# Stepwise substitutions in a minibinder against a CAP-Gly domain-containing protein

The target, from a CAP-Gly domain-containing protein of Micromonosporaceae: MDRDDADRYPYRDRDLERVRPSELRVGDLVAHAGPAGSRMYCGDPVTFVAWAGFDPTWNCDTYRVEYRARWGEGYFVNPDRMHVYRVKTASEA

The starting design, a 64-residue minibinder: MFKYEKIYRDGDNLVVIVSFGKNKYRAILEKDTGSLPIFLLKGSKKKLSDKDAKKLYKEVKKLQ

This is the structural model for those sequences.
Amino acid sequence: MDRDDADRYPYRDRDLERVRPSELRVGDLVAHAGPAGSRMYCGDPVTFVAWAGFDPTWNCDTYRVEYRARWGEGYFVNPDRMHVYRVKTASEA
Amino acid sequence: MFKYEKIYRDGDNLVVIVSFGKNKYRAILEKDTGSLPIFLLKGSKKKLSDKDAKKLYKEVKKLQ
Repeated sequence: MDRDDADRYPYRDRDLERVRPSELRVGDLVAHAGPAGSRMYCGDPVTFVAWAGFDPTWNCDTYRVEYRARWGEGYFVNPDRMHVYRVKTASEA
Repeated sequence: MFKYEKIYRDGDNLVVIVSFGKNKYRAILEKDTGSLPIFLLKGSKKKLSDKDAKKLYKEVKKLQ
């Protein structure tokens, strides 16, 4: 195992909780996968969350989420029924 | 119109490099989450709109 991977991706499945995009708040750590199959994750701080309209193809409200990643700003626009993962806070431990 | 410059797998994840107008993006369809994180590539200035990001997701889902 590369030591840089463990430093970069310190979270594991048990550190994560499933949430809807609409439940994210600025400052939450949204989880993103590290090396494929490793089940290691980073936590990237959310910088923006907003409703992005109802999508009739998905039949669902959608949300835009932006975050600061190590390599730059990332973002996604997901239907709200598609859960994402957030790193659990200390109060949820 | 998205121009797909590169499509490859990184383990179970599907990665695309696309051009849209003057900007280039890397998008990663994550198997574990099902979401499509999008990043601006160097030299690009403008994030995709909500409409275009959704369109990209729908197109990339068809490629998996």

All structures and binding effects described here come from a structure prediction model, not from laboratory experiments.

The site lies mostly on the target's strands and is rich in aromatic residues. The binder's fourth strand pairs its backbone with target Y75, and a binder loop meets target R64, E66 and E73. The binder's helix lies across target V77 and W58, reaching D55.

Each step makes substitutions in the incumbent, the best binder so far, and they carry forward only if the variant replaces it.

## Step 1: E30->Q/L48->V

Binder E30 grazes target H32 and A33. L48, in a binder loop, rests against target Y75, and its backbone hydrogen-bonds to target R64 and Y75. Versus the incumbent, this variant is probably the weaker binder.

Q30 and V48 keep the same partners, so the contacts do not explain the decline.

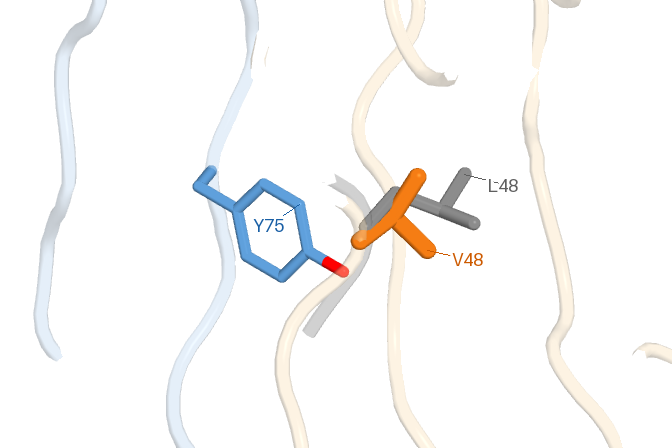
L48->V beside target Y75, with the old side chain in gray, the new one in orange and the target in blue. Each close-up shows one of several predicted models, with close polar atoms joined by dashes; the text goes by what most predictions agree on, which may be fewer bonds.

## Step 2: Y57->I/K58->I

On the binder's helix, Y57 lies against target W58 and M82, while K58 touches target T57 and W58 and forms a salt bridge with D55. In silico, the variant's affinity falls far below the incumbent's.

I57 retains only target W58, and I58 has no stable partner, although binder L40 gains a backbone hydrogen bond with target E73. A short, uncharged isoleucine cannot replace lysine's salt bridge, which may matter, but either substitution could be responsible.

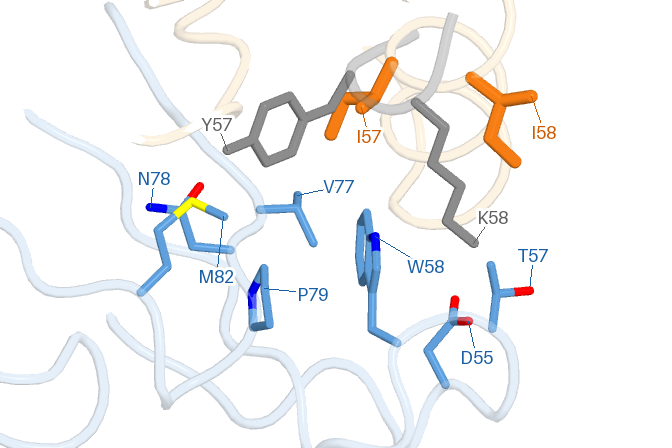
Y57->I/K58->I among target residues including D55, T57, W58 and M82.

## Step 3: I38->W

I38, on the binder's fourth strand, packs against target Y75 and hydrogen-bonds with it, backbone to backbone. The complex bearing I38->W is likely much looser than the incumbent's.

The variant cannot be placed reliably on the target, leaving no contacts to interpret. Tryptophan may be too bulky to let the strands pair.

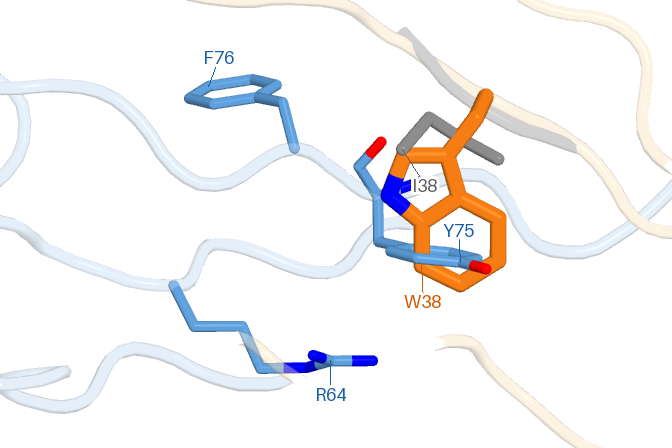
I38->W, overlaid on the incumbent's pose, near target R64, Y75 and F76.

## Step 4: S35->N/I38->W

Binder S35, on the same strand, only brushes target N78 and M82, while I38 pairs with target Y75. Against the incumbent, this variant is probably a far weaker binder.

Again no dependable binding arrangement emerges. Tryptophan alone has that effect, so we learn only that asparagine does not rescue it.

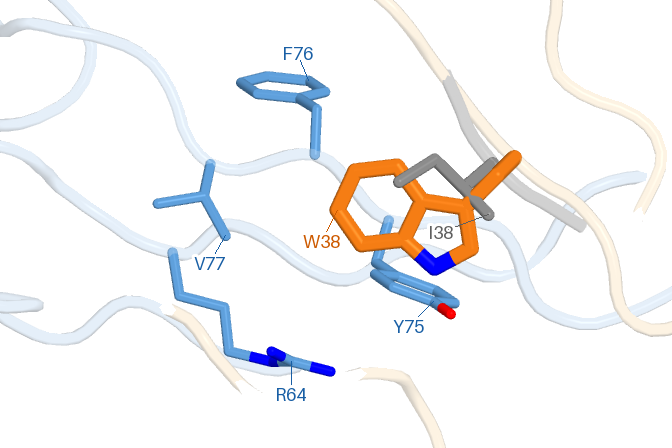
I38->W from this variant, overlaid on the incumbent's pose, with target R64, Y75, F76 and V77.

## Step 5: P37->L/K51->R

P37, in the binder's fourth strand, sits against target H32, while K51 on the helix has no lasting target contact. Computed affinity improves greatly, and the variant becomes the incumbent.

L37 still meets target H32, and R51 finds no steady partner. Binder S35 gains a hydrogen bond to target N78, while binder K54 stops packing against target A52. Proline lacks a backbone NH and fits strands poorly, so leucine may make this strand more regular, though its effect cannot be separated from arginine's.

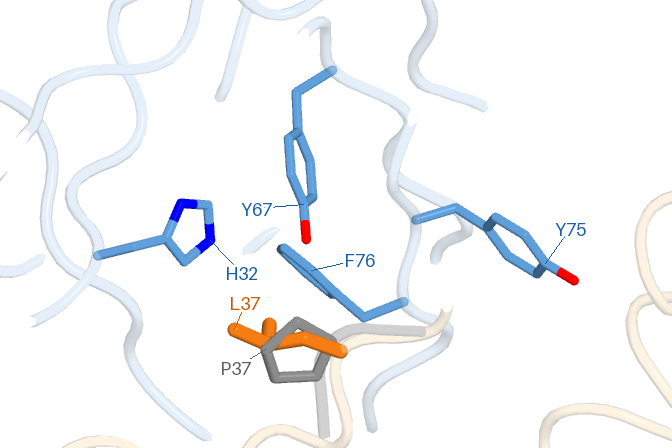
P37->L with target H32, Y67, Y75 and F76.

## Step 6: T33->Y/S35->H

The binder's loop residue T33 touches target Y85, and S35 now hydrogen-bonds to target N78. The complex with these substitutions is likely looser than with the incumbent.

Y33 reaches target Y41 as well as Y85. H35 lies against target F76, N78 and V84, but the hydrogen bond is gone. The added contact apparently does not repay the cost of fitting larger rings here.

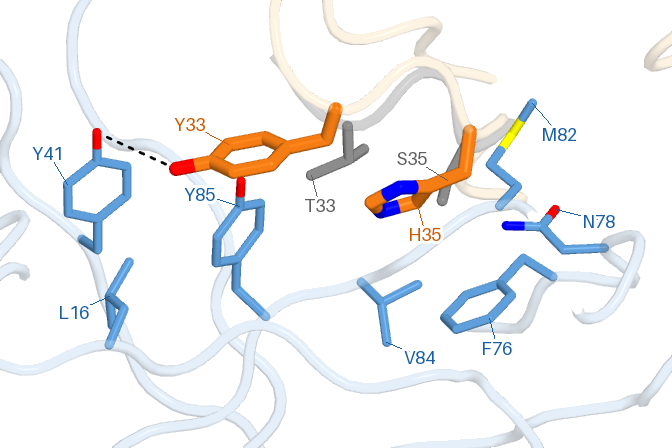
T33->Y/S35->H among target residues including Y41, F76, N78, V84 and Y85.

## Step 7: S35->V/Y57->H

Binder S35 bonds to target N78, and binder Y57 leans on target W58 and M82. Versus the incumbent, the variant is probably an equally good binder, and it is not kept.

V35 trades the hydrogen bond for packing against target F76, while H57 keeps tyrosine's partners. Binder D32 gains a hydrogen bond to target Y85, and binder K54 again packs against target A52. Gains and losses may cancel.

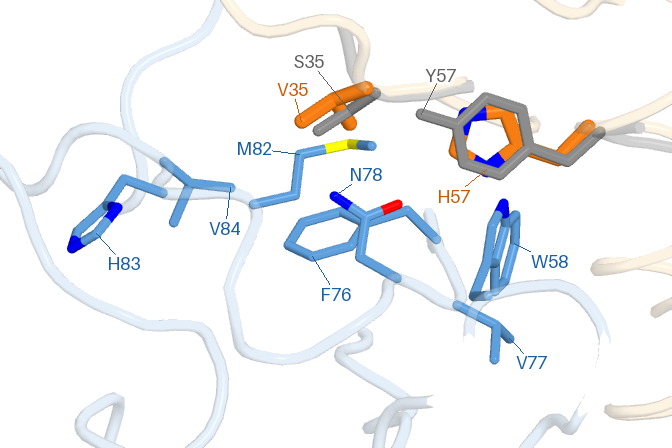
S35->V/Y57->H near target W58, F76, N78 and M82.

## Step 8: S35->P/K54->I

Binder S35 bonds to target N78. K54, on the binder's helix, packs against target W58, T62 and V77 and hydrogen-bonds to T62 and the A52 backbone. In silico, affinity declines sharply relative to the incumbent.

P35 touches target F76 and V84, and I54 preserves lysine's packing, but neither retains the hydrogen bonds. Proline may distort the binder's strand, although this pair does not isolate it.

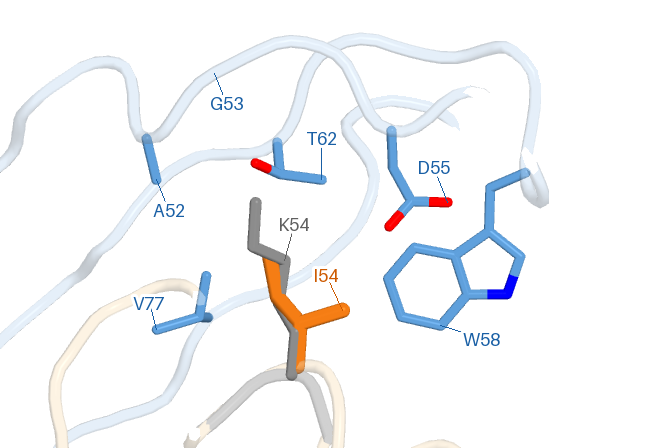
K54->I with target A52, W58, T62 and V77.

## Step 9: E30->Q/I38->T

In the incumbent, E30 hydrogen-bonds to the backbone of target A33, and I38 pairs with target Y75. The new complex is likely about as tight as the old, so the incumbent stays.

Q30 loses its bond. T38 preserves the pairing and adds a backbone hydrogen bond to target Y67, while packing shifts elsewhere. Threonine is compact and beta-branched like isoleucine, which may be why it fits where tryptophan does not.

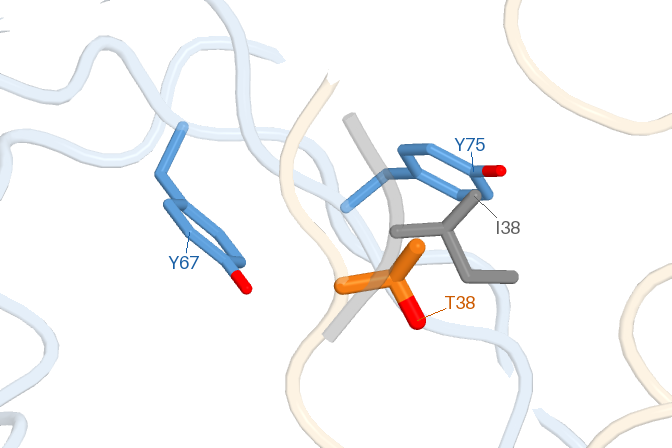
I38->T beside target Y67 and Y75.

## Step 10: F39->Y

F39, on the binder's fourth strand, lies against target Y67, W71, E73 and G74. Compared with the incumbent, the F39->Y variant is probably the stronger binder, and it takes over.

Y39 keeps most of that packing and hydrogen-bonds to target Y67. The substitution adds only a hydroxyl, so the gain plausibly comes from placing a polar group near a polar partner.

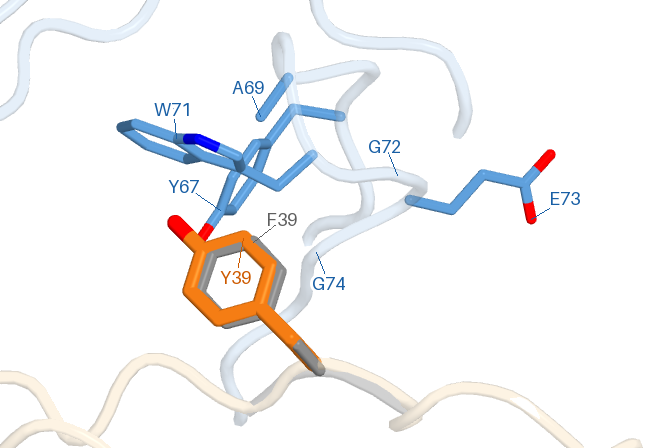
F39->Y among target residues including Y67, W71, E73 and G74.

## Step 11: A53->N

A53 sits where the binder's helix meets target V77. The variant's modelled affinity drops far below the incumbent's.

N53 still touches target V77, but binder D50 no longer packs against target R64, and binder E30 loses its bond to target A33. A larger, polar amide probably suits this close hydrophobic contact poorly and may shift the helix.

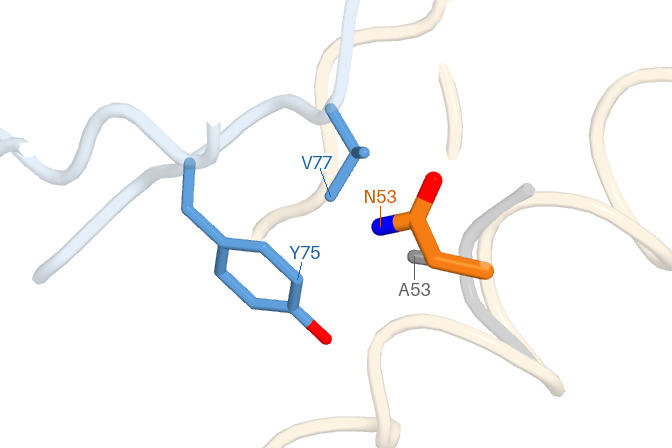
A53->N beside target Y75 and V77.

## Step 12: K54->I/Y57->H

Binder K54 hydrogen-bonds to target A52 and T62 and packs against W58, T62 and V77. A helical turn away, binder Y57 touches target W58 and M82. The complex bearing both substitutions is likely tighter, making this variant the incumbent.

I54 keeps the packing without the hydrogen bonds. H57 retains tyrosine's partners and adds a hydrogen bond to the backbone of target V77. Hydrophobic packing at 54 may complement a smaller, polar ring at 57. Since I54 is acceptable here, suspicion for step 8 shifts toward proline, although the backgrounds differ.

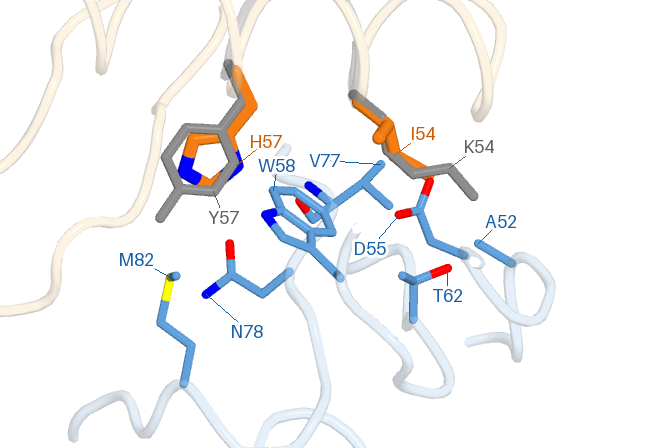
K54->I/Y57->H with target A52, W58, T62, V77 and M82.

## Step 13: S35->F/K58->I

Binder S35 bonds to target N78, while binder K58 pairs its charge with target D55 and lies along T57 and W58. Versus the incumbent, the variant probably binds much more weakly.

F35 spreads over target F76, N78, M82, H83 and V84 without the hydrogen bond. I58 keeps the packing without the salt bridge, and binder H57 loses its bond to target V77. Both variants containing K58->I fare badly, which suggests, without proving, that the charge matters.

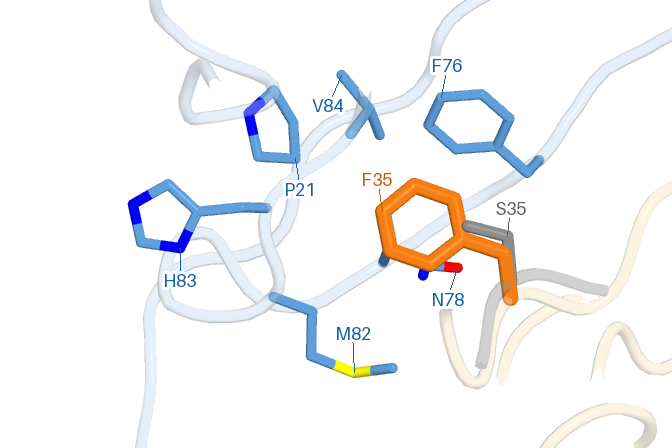
S35->F near target F76, N78, M82, H83 and V84.

## Step 14: L48->E

Binder L48 rests its side chain on target Y75 and bonds through its backbone to target R64 and Y75. In silico, affinity declines steeply from the incumbent's.

E48 keeps only the bond to target R64. Binder L37 also loses target H32, and binder Y39 its bond to target Y67. A carboxylate is probably a poor cover for an aromatic ring, and the disturbance seems to spread to the strand.

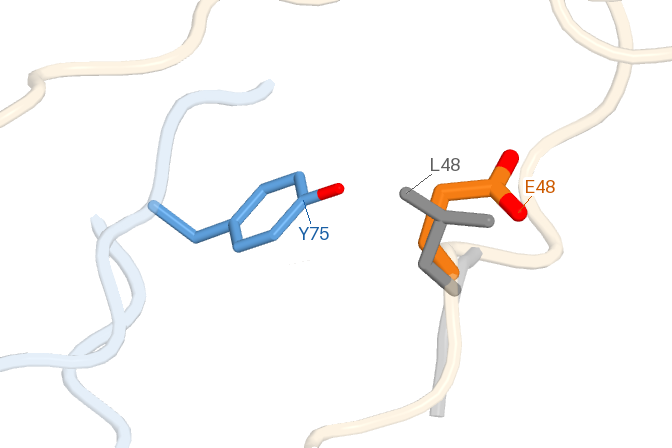
L48->E beside target Y75.

## Step 15: D32->R/H57->Q

The binder's loop residue D32 skims target A33. Binder H57 touches target W58 and M82 and bonds to the V77 backbone. The resulting complex is likely no tighter or looser, and the incumbent remains.

R32 forms a salt bridge with target D13 and contacts Y41 and Y85, while Q57 retains only target W58. A gain in the loop may offset a loss on the helix, or both effects may be small.

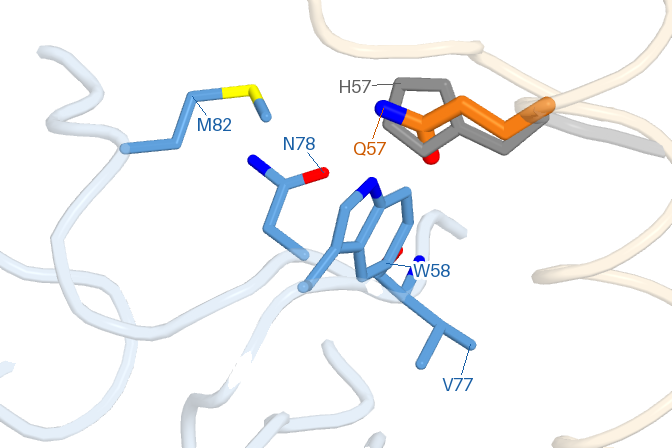
H57->Q with target W58, V77, N78 and M82.

## Step 16: L37->A/Y39->S

Binder L37 packs against target H32 and F76. Binder Y39 bonds to target Y67 and covers it along with W71, E73 and G74. The variant probably binds about as well as the incumbent, which is retained.

Both smaller side chains scarcely reach the target, so the contacts do not explain the tie. Perhaps the strand depends more on backbone pairing, in which case any benefit of P37->L could lie in removing proline.

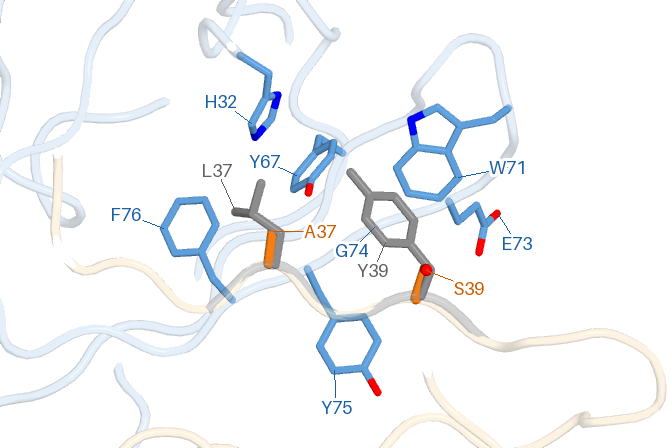
L37->A/Y39->S among target residues including H32, Y67, W71, E73 and F76.

## Step 17: D32->E/L37->A

Binder D32 makes glancing contact with target A33, and binder L37 meets target H32 and F76. Computed affinity is on par with the incumbent's, and neither substitution is kept.

E32 only brushes target Y41 and Y85, and A37 grazes target Y67 and Y75. Leucine's packing again appears dispensable.

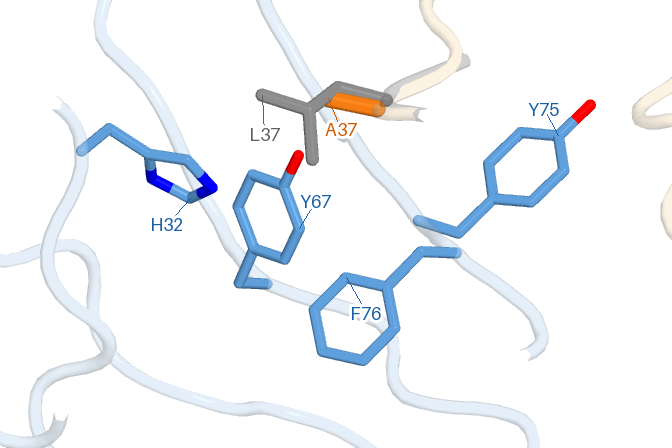
L37->A with target H32, Y67, Y75 and F76.

## The final design: P37->L/F39->Y/K51->R/K54->I/Y57->H

The best design overall: MFKYEKIYRDGDNLVVIVSFGKNKYRAILEKDTGSLLIYLLKGSKKKLSDRDAIKLHKEVKKLQ

It combines steps 5, 10 and 12. Its interface is modelled with confidence, and it is predicted to bind far better than the starting design.

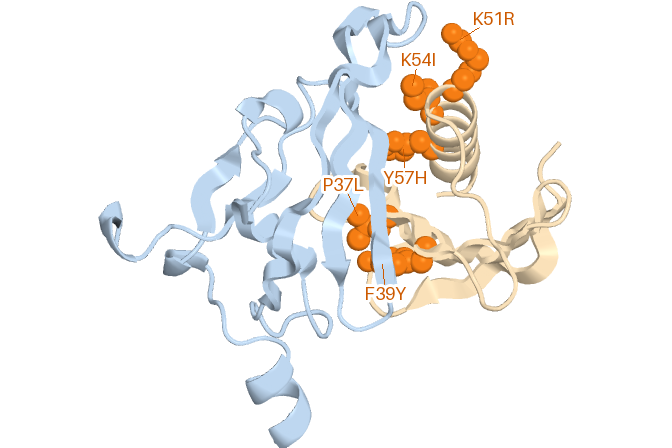
The final complex, with the target in pale blue, the binder in pale orange and the side chains that differ from the start as orange spheres.

## What this target wants from a binder

The predictions favor an interface built around target Y75. It takes a compact, beta-branched residue at binder position 38 for strand pairing and leucine at 48 against the ring. Nearby, binder K47 forms salt bridges with target E66 and E73, and binder D50 with target R64, though neither is varied here.

On the binder's helix, they favor a small alanine at 53 against target V77, isoleucine at 54 together with histidine at 57 around target W58, and lysine at 58 facing target D55. On the binder's strand, tyrosine is preferred to phenylalanine at 39, although small residues at 37 and 39 are tolerated together. Serine at 35 supplies a hydrogen bond to target N78.

In the binder, the predictions argue directly against tryptophan at 38, glutamate at 48 and asparagine at 53. Paired substitutions also cast doubt on proline at 35 or 37, aromatic rings at 35 and isoleucine at 58. Touching more of this target does not by itself improve predicted binding.